# Nanobody design against Megavirus putative endonuclease 4

The target is putative endonuclease 4 from Megavirus.

Target sequence: MSSKKSKKFEASVKSLVQDLNASSLIGSRCIGVIIHMGKNIPINNISVDEAINNYILGLRHALSQTPESTKIILETGASQGSEVASRIDGLAKIYFGLDEAERDRIFFCIDTCHIWATGYDISGSVGVKKFFREFDKKIGIENISCIHFNDSKTGLESKVDRHADLGYGEIKESGLMAVAEFAKSYNIPLIMETPLDAINVKTNREVTFAEEFRKVKKWINSSNLKK

Starting nanobody: QVQLVESGGGLVQPRGSLRLSCAASGFTSTIVFQSWYRQAPGKEREMVSTILVKGNITNYSDSVKGRFTISRDNAKNTVYLHMNSLKPEDTAVYYCNAKTFDGNPWGQGTQVTVSS

All structures and binding outcomes here are computed predictions, not measurements.

## Step 1: F33N, K54Y and F101L

With each chain numbered sequentially, the binder's Phe33 (CDR1) rests on target Tyr186 and Asn187, and its Lys54 (CDR2) hydrogen-bonds to target Tyr95, Asn143 and the backbone of Arg103 and Ile106. Its Phe101 (CDR3) sits among target Lys129, Phe132, Arg133, Asp136, Ile141 and Phe182.

All told, the variant is predicted to bind far more weakly. It has no reliable pose, and no single edit can be blamed. The starting design remains the running best.

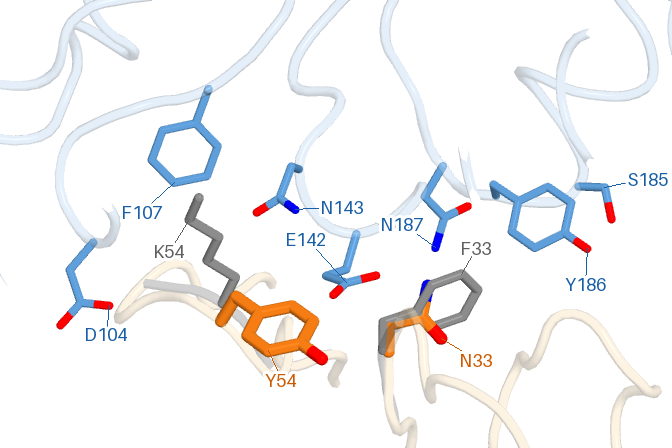
K54Y and F33N, laid onto the earlier pose near target Phe107, Asn143 and Tyr186, with old side chains gray, new ones orange and target residues blue. The close-ups each come from a single predicted structure, whose polar contacts are dashed; some don't hold up in repeat predictions, and the text doesn't count them.

## Step 2: T30E

The binder's Thr30, in CDR1, lies against target Glu142. In the modelled complex, T30E is roughly affinity-neutral and is not kept. Glu30 holds the contact despite the like charge, which suggests room to ease the repulsion.

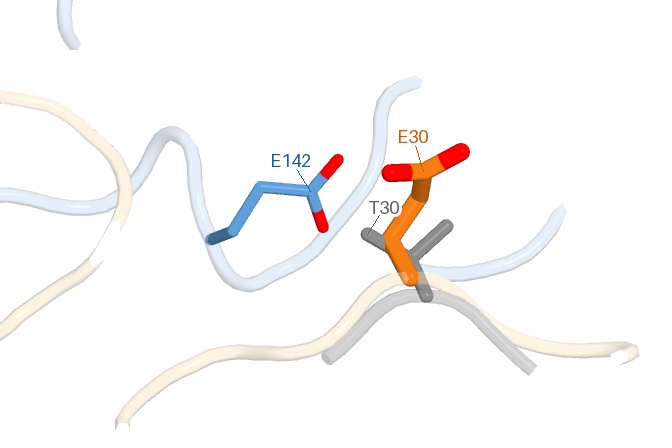
T30E beside target Glu142.

## Step 3: F101G

This edit removes the binder ring nestled among target Phe132, Ile141, Phe182 and their neighbors. With F101G, predicted affinity falls sharply, and the edit is dropped. No dependable pose emerges. Glycine probably leaves a hydrophobic pocket empty and may also loosen CDR3.

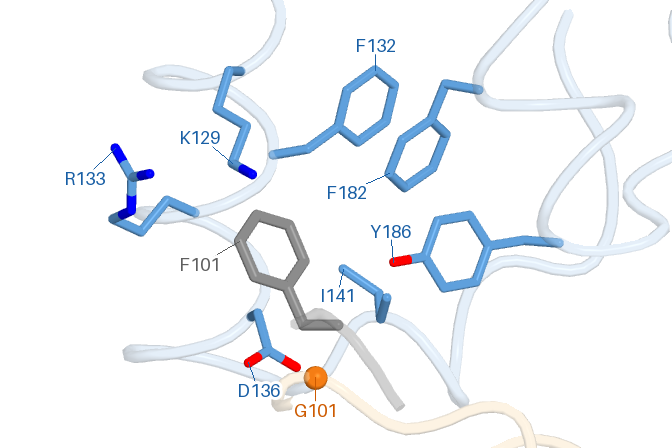
F101G, laid onto the earlier pose among target Phe132, Ile141 and Phe182.

## Step 4: F33S

The binder's Phe33 covers target Tyr186 and Asn187. For F33S, the interface is predicted to bind much worse, so phenylalanine stays. The variant cannot be placed with confidence. A small polar side chain likely offers too little nonpolar surface here.

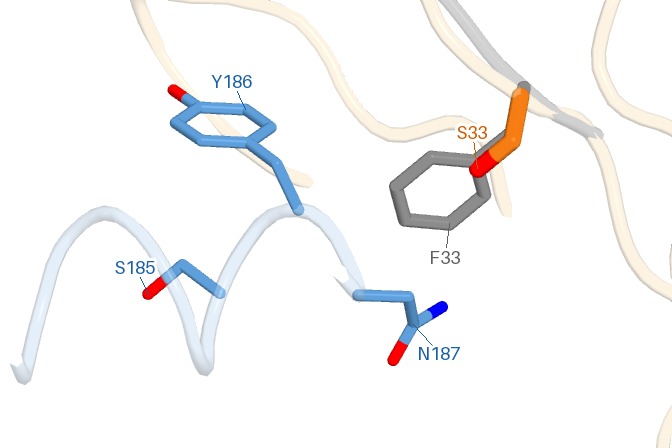
F33S near target Ser185, Tyr186 and Asn187.

## Step 5: L52K

The binder's Leu52, in CDR2, has no lasting contact with the target. Overall, the L52K variant is predicted to bind far more strongly and becomes the running best.

Lys52 only grazes target Glu142 and Ile144, while binder Lys54 gains contact with Glu142. A long, positively charged side chain may suit this partly acidic surface, but such light contacts do not explain the size of the gain.

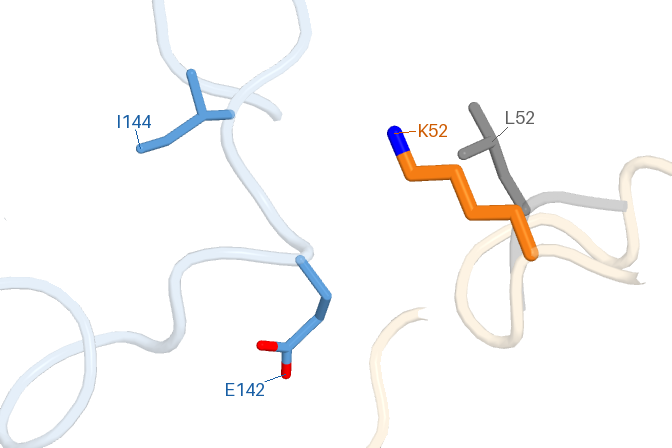
L52K near target Glu142 and Ile144.

## Step 6: V32I

The binder's Val32, in CDR1, fits against target Ile141, Glu142 and Tyr186. V32I is computed to be an affinity-reducing change and is set aside. Ile32 touches the same residues, but binder Lys54 loses contact with target Asp104. The extra carbon may crowd a snug site and shift the binder.

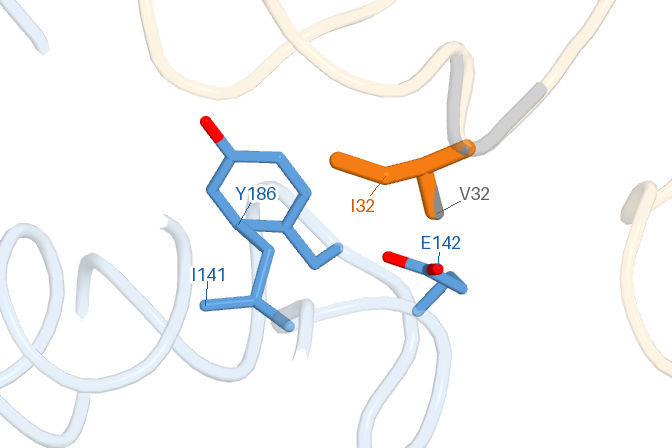
V32I against target Ile141, Glu142 and Tyr186.

## Step 7: F33L

In the running best, the binder's Phe33 leans on target Tyr186. With F33L, affinity is expected to increase, and the edit is carried forward alongside L52K.

Leu33 lies against target Asn187. Binder Lys52 now touches Asn187 too and hydrogen-bonds to its backbone, while binder Lys99 trades packing against target Ser185 for a bond to its backbone. Binder Lys54 leaves target Glu142. Leucine plausibly keeps hydrophobic cover while letting its neighbors settle closer.

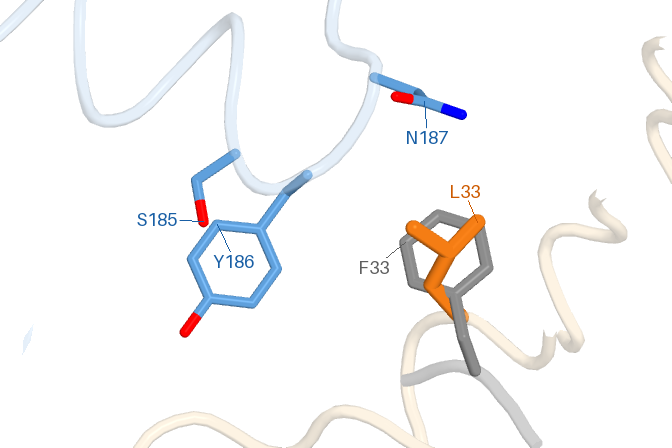
F33L near target Ser185, Tyr186 and Asn187.

## Step 8: T100S

The binder's Thr100, in CDR3, hydrogen-bonds through its backbone to target Tyr186. For T100S, the modelled interface binds worse, and the running best stands. The bond survives, but binder Phe101 loses touch with target Lys129. Threonine's branched side chain may help shape the loop in this design.

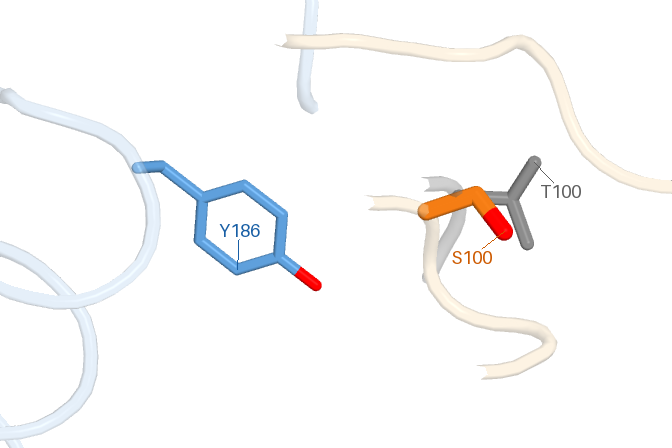
T100S beside target Tyr186.

## Step 9: K52S, K99N and F101Y

The binder's Lys52 bonds to the backbone of target Asn187, its Lys99 in CDR3 bonds to target Ser185 and touches Tyr186, and its Phe101 fills the pocket around target Phe132.

Taken together, the edits are predicted to weaken binding greatly, and none is kept. No trustworthy pose remains. Losing Lys52 is a plausible cause, given step 5, but it is not isolated here.

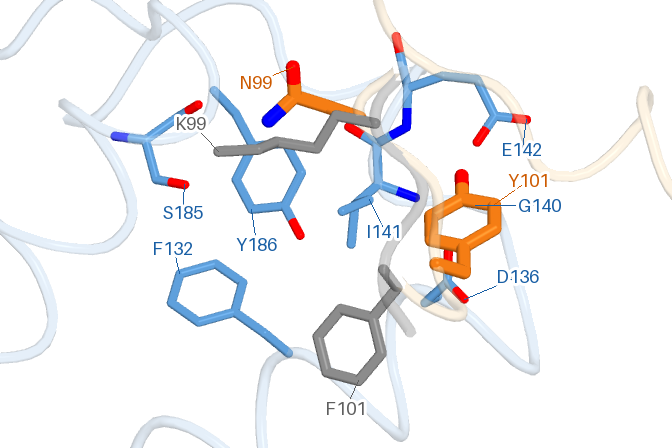
F101Y and K99N, laid onto the earlier pose near target Phe132, Ser185 and Tyr186.

## Step 10: G55E, T100S and G103E

The binder's Gly55 (CDR2) just brushes target Phe107, its Thr100 makes the backbone bond to target Tyr186, and its Gly103 (CDR3) has no regular partner. In the computed complex, the combination enhances affinity, and all three edits join the running best.

Glu55 lies against target Phe107 and Ser145, Ser100 keeps the backbone bond, and Glu103 finds no steady contact. Binder Lys54 regains target Glu142 but leaves Asp104 and the backbone of Arg103 and Ile106, while binder Asp102 nears the like-charged target Asp136. The added surface at position 55 may outweigh T100S, which is unfavorable alone, but no edit can be credited separately.

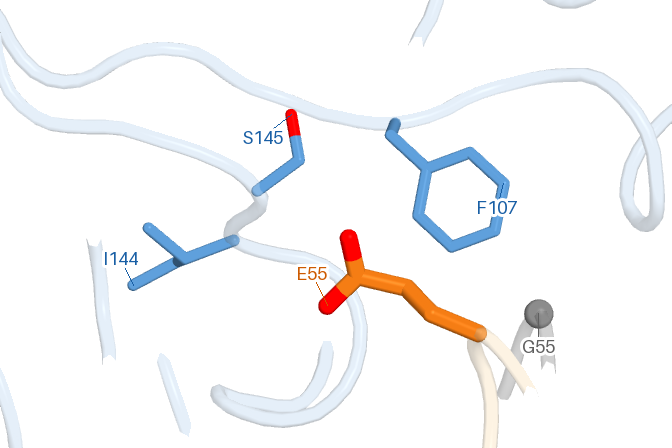
G55E near target Phe107, Ile144 and Ser145.

## Step 11: T30V

The binder's Thr30 still touches target Glu142. With T30V, predicted affinity stays about level, and threonine is retained. Valine makes the same contact, so the hydroxyl appears dispensable.

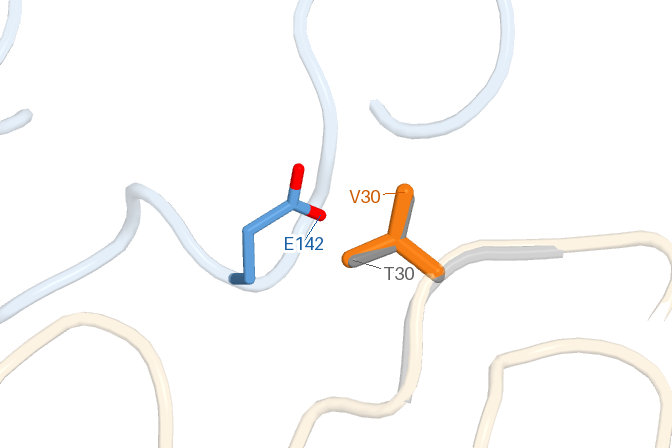
T30V beside target Glu142.

## Step 12: L33G, E55K and D102R

The binder's Leu33 contacts target Tyr186 and Asn187, its Glu55 meets target Phe107 and Ser145, and its Asp102 (CDR3) forms a salt bridge with target Arg133.

This variant's interface is predicted to bind far worse, and the edits are discarded. Its pose is uncertain. Lost cover at 33 would echo F33S, and Arg102 could repel Arg133, but neither effect is separable from the charge reversal at 55.

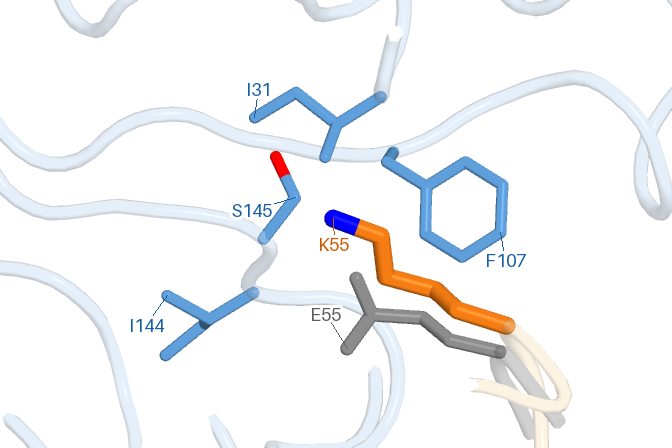
E55K near target Ile31, Phe107, Ile144 and Ser145.

## Step 13: T30R

This edit replaces the binder's Thr30, next to target Glu142, with a positive side chain. On balance, the variant is predicted to bind about as before and is not adopted. Arg30 forms a salt bridge with Glu142, whose benefit may be offset by the cost of shedding water and immobilizing a long side chain.

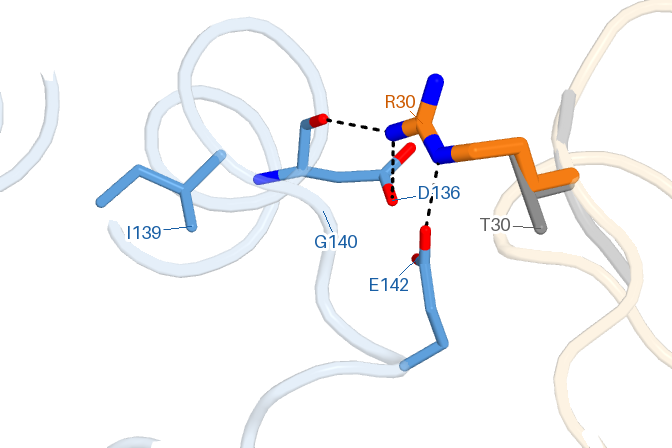
T30R near target Asp136, Ile139 and Glu142.

## Step 14: T30A, N59Y and K99T

The binder's Thr30 touches target Glu142, its Asn59 (CDR2) has no consistent contact, and its Lys99 bonds to target Ser185 and rests on Tyr186. The set is modelled as roughly affinity-neutral, leaving the running best unchanged.

Ala30 still meets Glu142, Tyr59 reaches target Asn187, and Thr99 keeps Tyr186 but not Ser185. Binder Thr50 also loses a hydrogen bond to Asn187. The lost bonds may matter little, or the tyrosine may compensate.

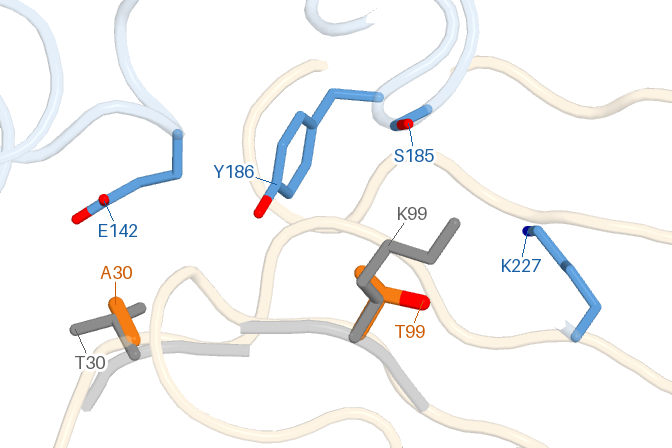
K99T and T30A near target Glu142, Ser185 and Tyr186.

## Step 15: F101Y

The binder's Phe101 occupies the pocket that includes target Phe132, Ile141 and Phe182. With F101Y, affinity is expected to change little, and phenylalanine stays.

Tyr101 hydrogen-bonds to the backbone of target Lys129 and Arg133 but no longer packs against Lys129 or Phe182, apparently an even trade. This suggests that tyrosine alone does not account for step 9.

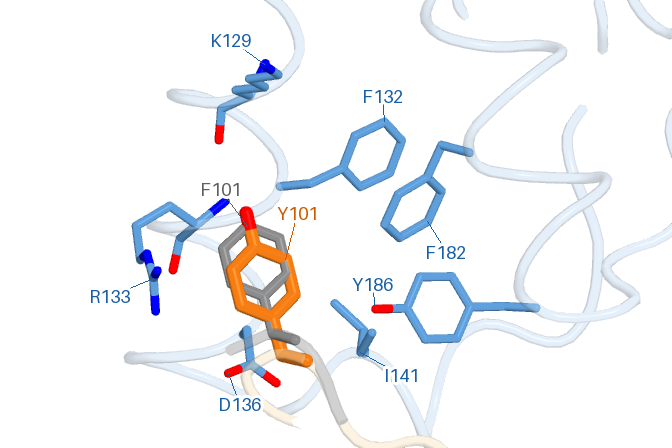
F101Y among target Lys129, Phe132, Arg133 and Phe182.

## Step 16: K52L, K54M and E55T

In the binder's CDR2, Lys52 bonds to the backbone of target Asn187, Lys54 bonds to target Tyr95 and Asn143, and Glu55 touches target Phe107 and Ser145.

For this variant, the computed interface binds much worse, and the edits are rejected. No convincing pose is found. Leucine and methionine cannot donate the lysines' side-chain hydrogen bonds, a likely cause, though the edits are not tested separately.

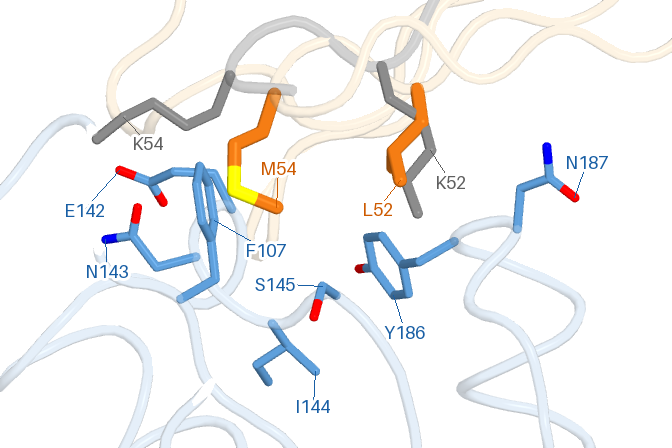
K54M and K52L, laid onto the earlier pose near target Phe107, Glu142, Asn143 and Asn187.

## The final design and what the target wants

The overall best comes from step 10 and carries F33L, L52K, G55E, T100S and G103E. It is predicted to bind far better than the start, with a confidently modelled interface.

Final sequence: QVQLVESGGGLVQPRGSLRLSCAASGFTSTIVLQSWYRQAPGKEREMVSTIKVKENITNYSDSVKGRFTISRDNAKNTVYLHMNSLKPEDTAVYYCNAKSFDENPWGQGTQVTVSS

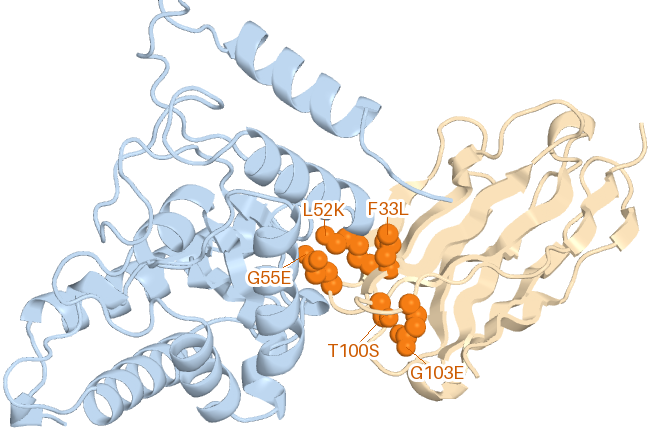
The final complex, with the target pale blue, the binder pale orange and side chains that differ from the start as orange spheres.

The predictions favor an aromatic ring, phenylalanine or tyrosine, at binder position 101, in the pocket around target Phe132 and Ile141. They also favor a sizable hydrophobic side chain at 33, leucine over phenylalanine, against target Tyr186 and Asn187, and valine over isoleucine at 32.

In CDR2, lysine at 52 gives the largest predicted gain. Lys54 and Glu55 are worth keeping, as is Asp102 opposite target Arg133, though their support comes only from combined edits. Ser100 and Glu103 have no demonstrated benefit of their own. Binder position 30 accepts acidic, basic and nonpolar residues, and Lys99 is replaceable in at least one combination.

The predictions argue against glycine at 101, a small polar residue at 33, and stripping the charges from 52, 54 and 55 together.